# A nanobody against prefoldin subunit 6

The target was probable prefoldin subunit 6 from Eumetazoa. Its site lay across two helical stretches, where aromatic and aliphatic side chains sat beside several acidic ones.

Target sequence: MTEEIQMNLKTEMDKYKQVERDYHKALSQRQQLDGQLNENIAVKKELDLLKSQDDVFKLIGPVLIKQDLEEAKQNVSKRMEYISSELKRVEELIASLDKKQDMHQETLEKYQQMFQQAQIKASLNQPKA

Starting nanobody: DVQLVESGGGSVQAGGSLRLSCAASGRTVRKYVMAWFRQAPGKEREFVVAINALLGETSYADSVKGRFTISVDNAKDTVYLQMNSLKPEDTAVYYCAAGKHWSSDENYYRYWGLGTQVTVSS

Here is the predicted structure of the unmutated complex.
Amino acid sequence: MTEEIQMNLKTEMDKYKQVERDYHKALSQRQQLDGQLNENIAVKKELDLLKSQDDVFKLIGPVLIKQDLEEAKQNVSKRMEYISSELKRVEELIASLDKKQDMHQETLEKYQQMFQQAQIKASLNQPKA
Amino acid sequence: DVQLVESGGGSVQAGGSLRLSCAASGRTVRKYVMAWFRQAPGKEREFVVAINALLGETSYADSVKGRFTISVDNAKDTVYLQMNSLKPEDTAVYYCAAGKHWSSDENYYRYWGLGTQVTVSS
């Protein structure tokens, strides 16, 4: 019985740690996507200030290539839509991992309480020295 | 709803010691990662230490390793920060924080105390 409780604790601690790792990975993904979105928002604002006679260039490797202004605006907008869709997916993953972590935390608390009670029973039945 | 109340702050000479307490509510210490942050005047709030009592794991900022020790009393739902070998640069308001996830980033912590002042004189 005590050995079973210890094994269940170990298993649940491992699951808790795995969810924690997955959560941090998802948050890192969200931070990266947020940064990319903010960059594209800034680019979109600059493009929206330009007039048709202004030149727009895109850096491809070491080379600057002239671009059509409306095509540049459309490309940035499409990239922003993609990033927003990915942010939604990552936000849903984070919410799911939060729920999983809550479940593992509750299970861990139960096993820790059971283990503590088993330890108290064992100490009460053991003669000192 | 979680409430955190810090205590134990004060003034001390360099090289001295202080022990901070963070009294929590709602069985917080065993449910959450507990952390201490500090903020000196005119500076950003910085990470000091975090503990996950479920896992028995701690992480310290490099600037306080070997001098500060975090501990918990689950029965009293209280976290302690023992600060030894205090330096003038440790002068700050110290905040207790609680969050679901392990991090040195303050944005991971949902619940915050109001802080307790620690002043270390030369």

Residues are numbered sequentially along each chain, not by an antibody scheme. All structures and outcomes here were computed, not measured.

In the starting model, the first baseline, the nanobody's CDR1 loop met target Q105 and E109, CDR2 gathered around target Y16, and CDR3 reached from target Y23, H24 and L27 across to D98 and D102.

## Trial 1: L54Y

The L54Y variant was predicted to bind worse than the baseline. Binder L54, in CDR2, had nestled against target Y16, Q105 and L108, its backbone hydrogen-bonded to Q112. The variant could not be placed reliably, but tyrosine may have been too bulky for that niche. The swap was dropped.

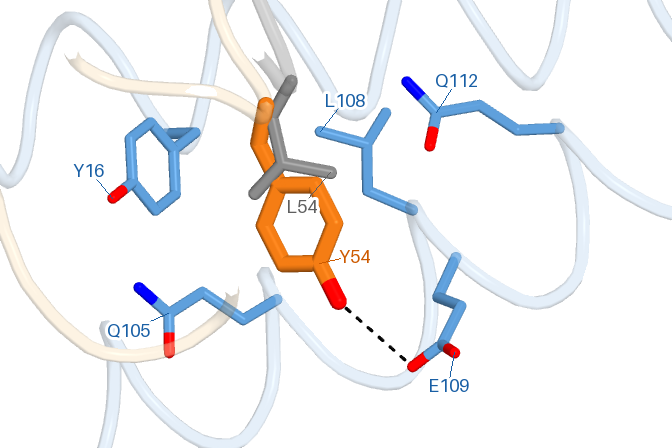
L54Y beside target Y16, Q105 and L108, with the old side chain gray, the new one orange and target residues blue. Only one of the repeated predictions is pictured each time, with dashes for its possible hydrogen bonds; the description keeps to bonds found in a majority of the models.

## Trial 2: N52D+H101D+Y108E

Carrying N52D+H101D+Y108E, the nanobody was impaired in predicted binding, and the baseline stood. Binder N52 had hydrogen-bonded to target Y16, and binder H101 to target E20 and D98, while binder Y108 covered target Y23, H24 and L27. No dependable pose emerged. New carboxylates plausibly suited neither acidic nor nonpolar neighbours, though no single swap could be blamed.

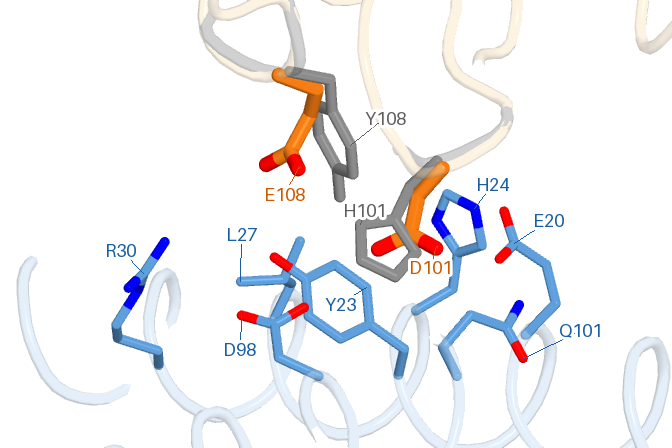
H101D and Y108E, laid onto the earlier design's pose, near target E20, Y23, L27 and D98.

## Trial 3: H101A

For modelled binding, H101A was beneficial, and it entered the baseline. This CDR3 swap gave up hydrogen bonds to target E20 and D98, leaving an alanine that only grazed the surface. Elsewhere, binder R30 gained a salt bridge to target E109, and binder K100 gained packing against target Y23 and a backbone hydrogen bond to Q101. The smaller residue apparently let other parts of the nanobody settle closer.

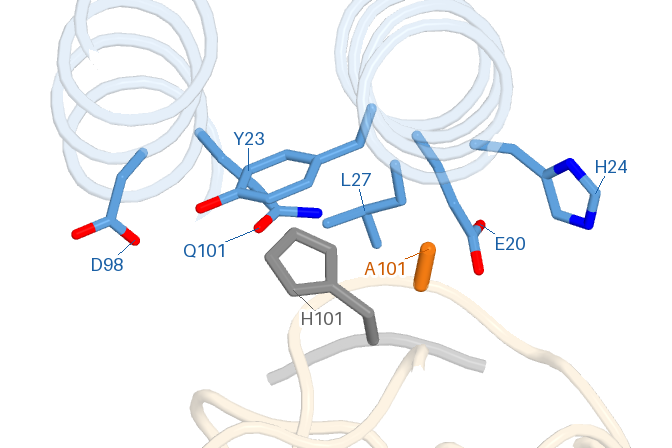
H101A among target E20, Y23, H24 and D98.

## Trial 4: K31D

The K31D variant was computed to be a far worse binder than the baseline and was discarded. Binder K31, in CDR1, had merely brushed target Q105, and the variant's placement was uncertain, so direct contacts did not explain the loss. Reversing a charge near target E109 may have introduced repulsion, which acts without close contact.

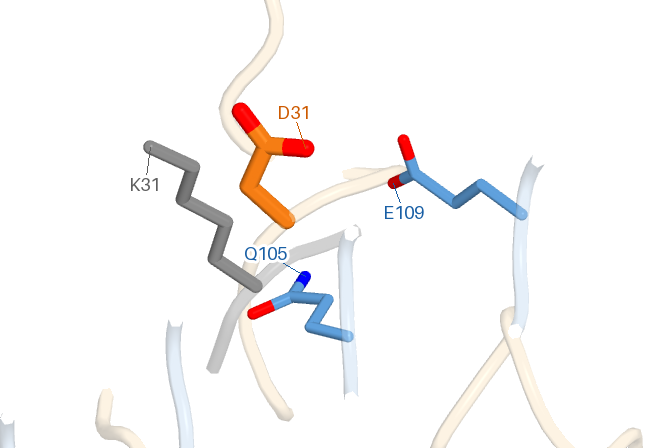
K31D near target Q105 and E109.

## Trial 5: K100Q+D105L+Y108T

With K100Q+D105L+Y108T, all in CDR3, expected binding was impaired, and none was kept. Binder K100 had formed salt bridges with target D98 and D102, binder Y108 had rested on target H24 and L27, and binder D105 had skimmed target Q31. The variant lacked a trustworthy pose. Lost charge pairing or lost aromatic surface could each have contributed.

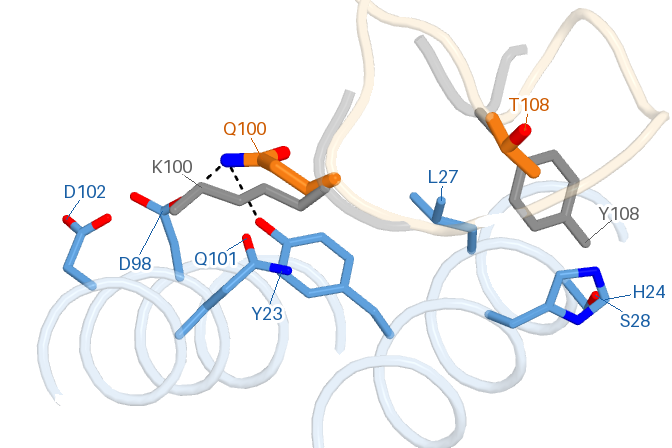
K100Q and Y108T with target H24, L27, D98 and D102.

## Trial 6: R27Q+R30S+K31E

For predicted binding, R27Q+R30S+K31E was severely harmful, leaving the baseline in place. Binder R27 and R30 had both paired with target E109, and the latter had also hydrogen-bonded to target Q112. The swaps stripped CDR1 of positive charge and added an acid. No reliable pose resulted, consistent with a need for a basic loop here.

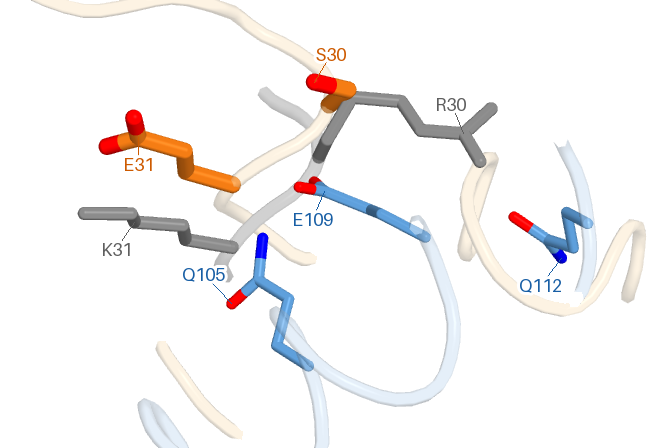
R30S and K31E facing target Q105, E109 and Q112.

## Trial 7: N107T

The N107T variant was predicted to bind about as well as the baseline and was not adopted. At this CDR3 position, asparagine and threonine alike made only glancing contact with target R30 and Q31, suggesting there was little to lose.

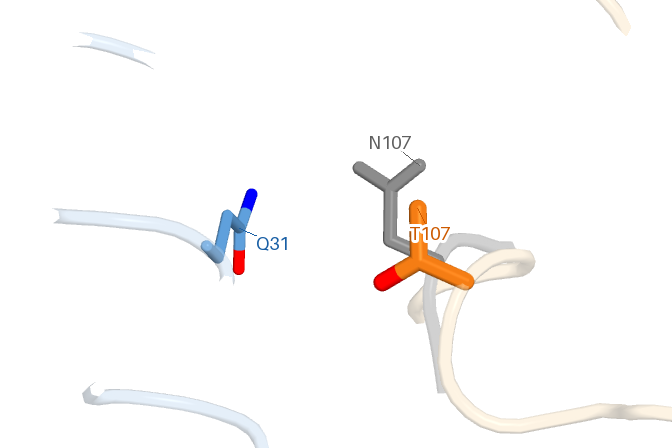
N107T beside target Q31.

## Trial 8: A101Y

Carrying A101Y, the nanobody was impaired in modelled binding, so alanine stayed. Tyrosine made richer local contacts, lying against target V19, E20, Y23 and Q101 and hydrogen-bonding to the backbone of L97. However, binder R30 lost its salt bridge to target E109, and binder K100 lost its packing against target Y23 and its bridge to D98. Like the original histidine, this ring seemed to win its contacts at the expense of others.

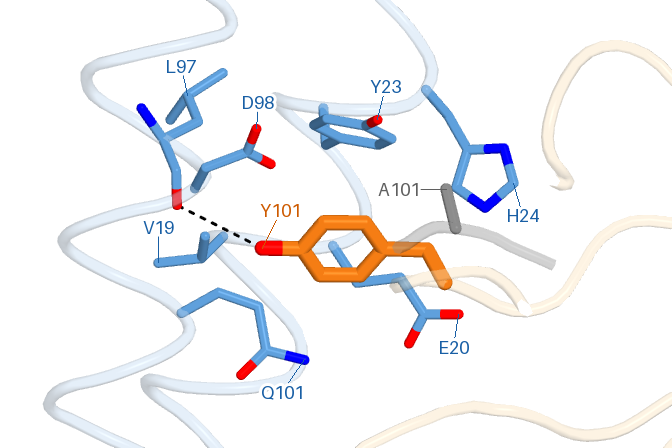
A101Y among target V19, E20, Y23, L97 and Q101.

## Trial 9: K100T

For computed binding, K100T was very harmful and was rejected. The variant had no dependable pose, but a short, neutral threonine could hardly replace the lysine's salt bridges to target D98 and D102 or its packing along Y23 and Q101. Made alone, the swap pointed to binder position 100 as an anchor.

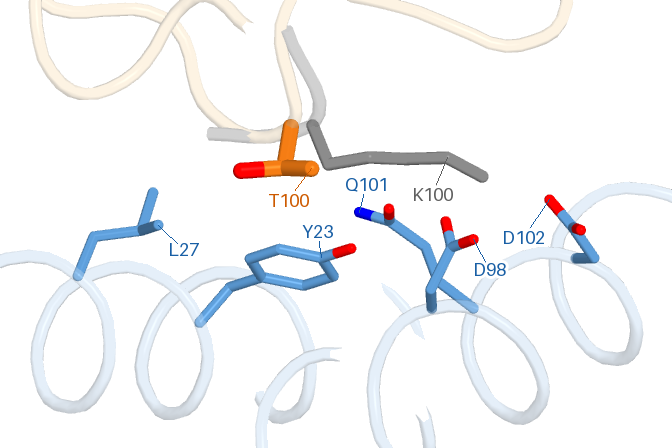
K100T, laid onto the earlier design's pose, with target Y23, D98, Q101 and D102.

## Trial 10: K100R

The K100R variant was a better predicted binder than the baseline and replaced it. Arginine kept the salt bridges to target D98 and D102 and the contact with Y23, while trading lysine's contacts with Q101 for packing against D98. Its broad, flat guanidinium group probably suited the neighbouring carboxylates better than lysine's compact ammonium group.

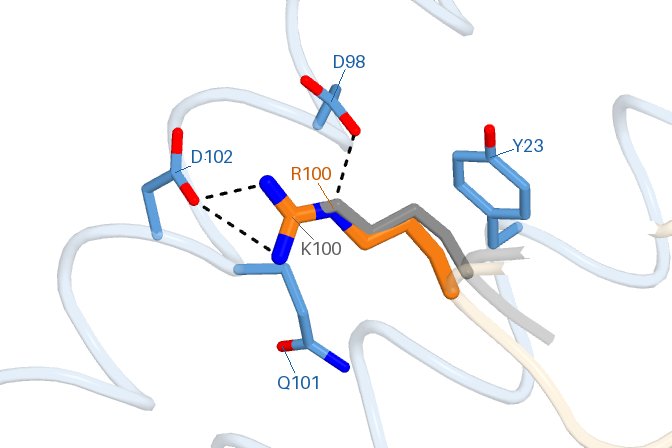
K100R with target Y23, D98, Q101 and D102.

## Trial 11: N107A

With N107A, expected binding was essentially unchanged, and asparagine remained. Alanine grazed target R30 and Q31 just as asparagine had. Together with the threonine result, this suggested that the amide contributed little in these designs.

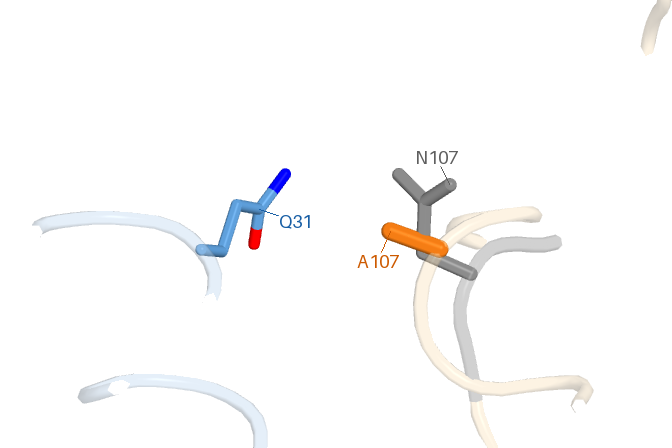
N107A beside target Q31.

## Trial 12: K31S+L54Y+D105G

For modelled binding, K31S+L54Y+D105G was strongly harmful and was set aside. The variant could not be positioned with confidence. L54Y, which replaced the leucine lodged against target Y16, Q105 and L108, had already been unfavorable alone. Binder K31 and D105 had made only light contacts, though losing CDR1 charge or loosening CDR3 with glycine may have added to the cost.

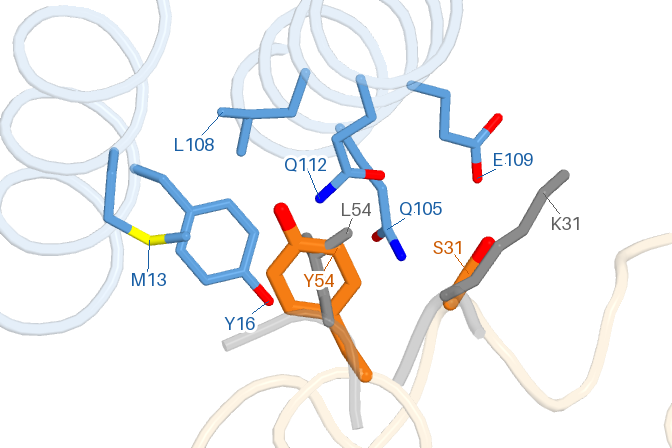
L54Y and K31S near target Y16, Q105, L108 and E109.

## Trial 13: N52I

The N52I variant was predicted to be a worse binder than the baseline and was not kept. Binder N52, in CDR2, had hydrogen-bonded to target Y16, whereas isoleucine only brushed target Y16 and E20. The nonpolar side chain apparently offered too little packing to repay the lost bond.

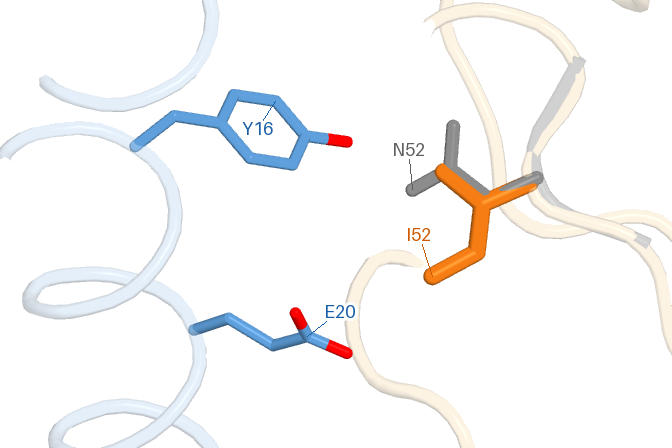
N52I beside target Y16 and E20.

## Trial 14: K31S+S103N+D105F

Carrying K31S+S103N+D105F, the nanobody was greatly impaired in computed binding, and the baseline held. Binder S31 gained a hydrogen bond to target Q105, binder N103 bonded to target H24, and binder A101 settled against target Y23. Conversely, binder F105 found no stable partner, and the backbone of binder W102 lost its hydrogen bond to target E20. These contacts did not readily explain so large a drop, although the missing K31 charge may have mattered.

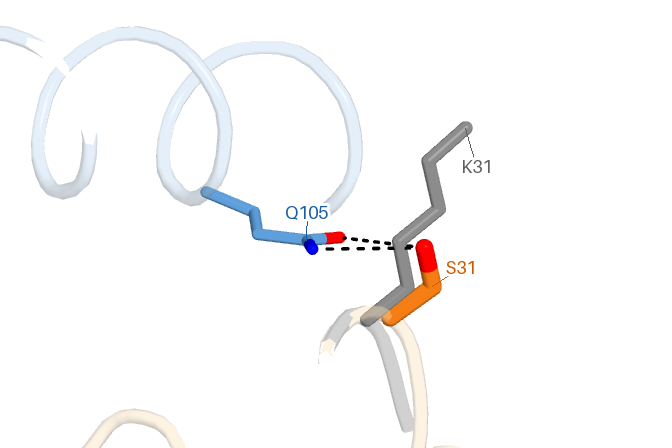
K31S beside target Q105.

## Trial 15: A101V+W102N+D105N

For predicted binding, A101V+W102N+D105N was highly beneficial, and all were carried forward. Binder V101 fitted against target Y23, H24 and L27, where alanine had packed only against H24. Binder N105 hydrogen-bonded to target Q31, while binder N102 lacked tryptophan's backbone bond to target E20. Binder R30 added packing against target E109, and binder R100 a hydrogen bond to the backbone of target D98. Valine may have filled space without a ring's disruption, but no swap was tested alone, so the credit belonged to the set.

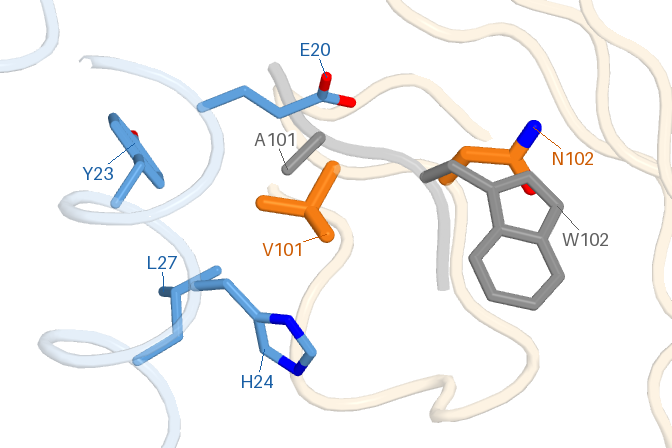
A101V and W102N with target E20, Y23, H24 and L27.

## The resulting design

The best design carried K100R+H101V+W102N+D105N relative to the start and was predicted to bind far better, with moderate confidence in its modelled interface.

Final nanobody: DVQLVESGGGSVQAGGSLRLSCAASGRTVRKYVMAWFRQAPGKEREFVVAINALLGETSYADSVKGRFTISVDNAKDTVYLQMNSLKPEDTAVYYCAAGRVNSSNENYYRYWGLGTQVTVSS

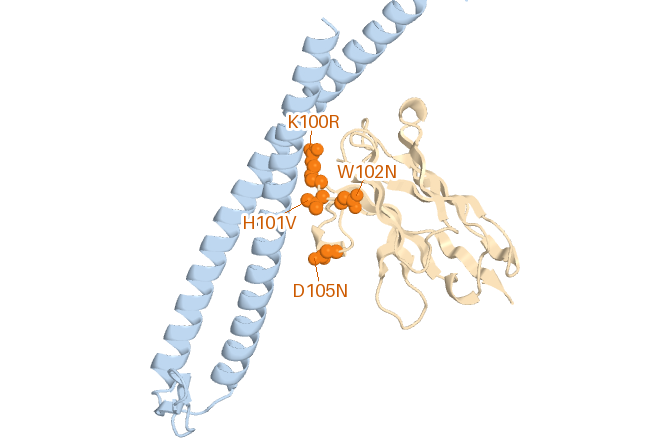
The final complex, with the target pale blue, the binder pale orange and side chains that differ from the start as orange spheres.

## What this target wants from a binder

The predictions favored positive charge opposite the target's acids. Binder position 100 did best as arginine, bridging target D98 and D102. A basic CDR1 was also preferred: in the final model, binder R30 paired with target E109 and binder K31 with target D102.

In CDR2, the models favored leucine at 54 for packing and asparagine at 52 for its bond to target Y16. In CDR3, the favored combination set compact V101 and aromatic Y108 against the target's patch around H24 and L27, with asparagines at binder 102 and 105. Binder position 107 tolerated both small replacements tried.

The predictions argued against bulky rings at binder 54 or 101, short neutral residues at 100, and new acids facing the target's acids. Every variant lacking binder K31 fared far worse, and extra local contacts did not pay when they cost salt bridges elsewhere.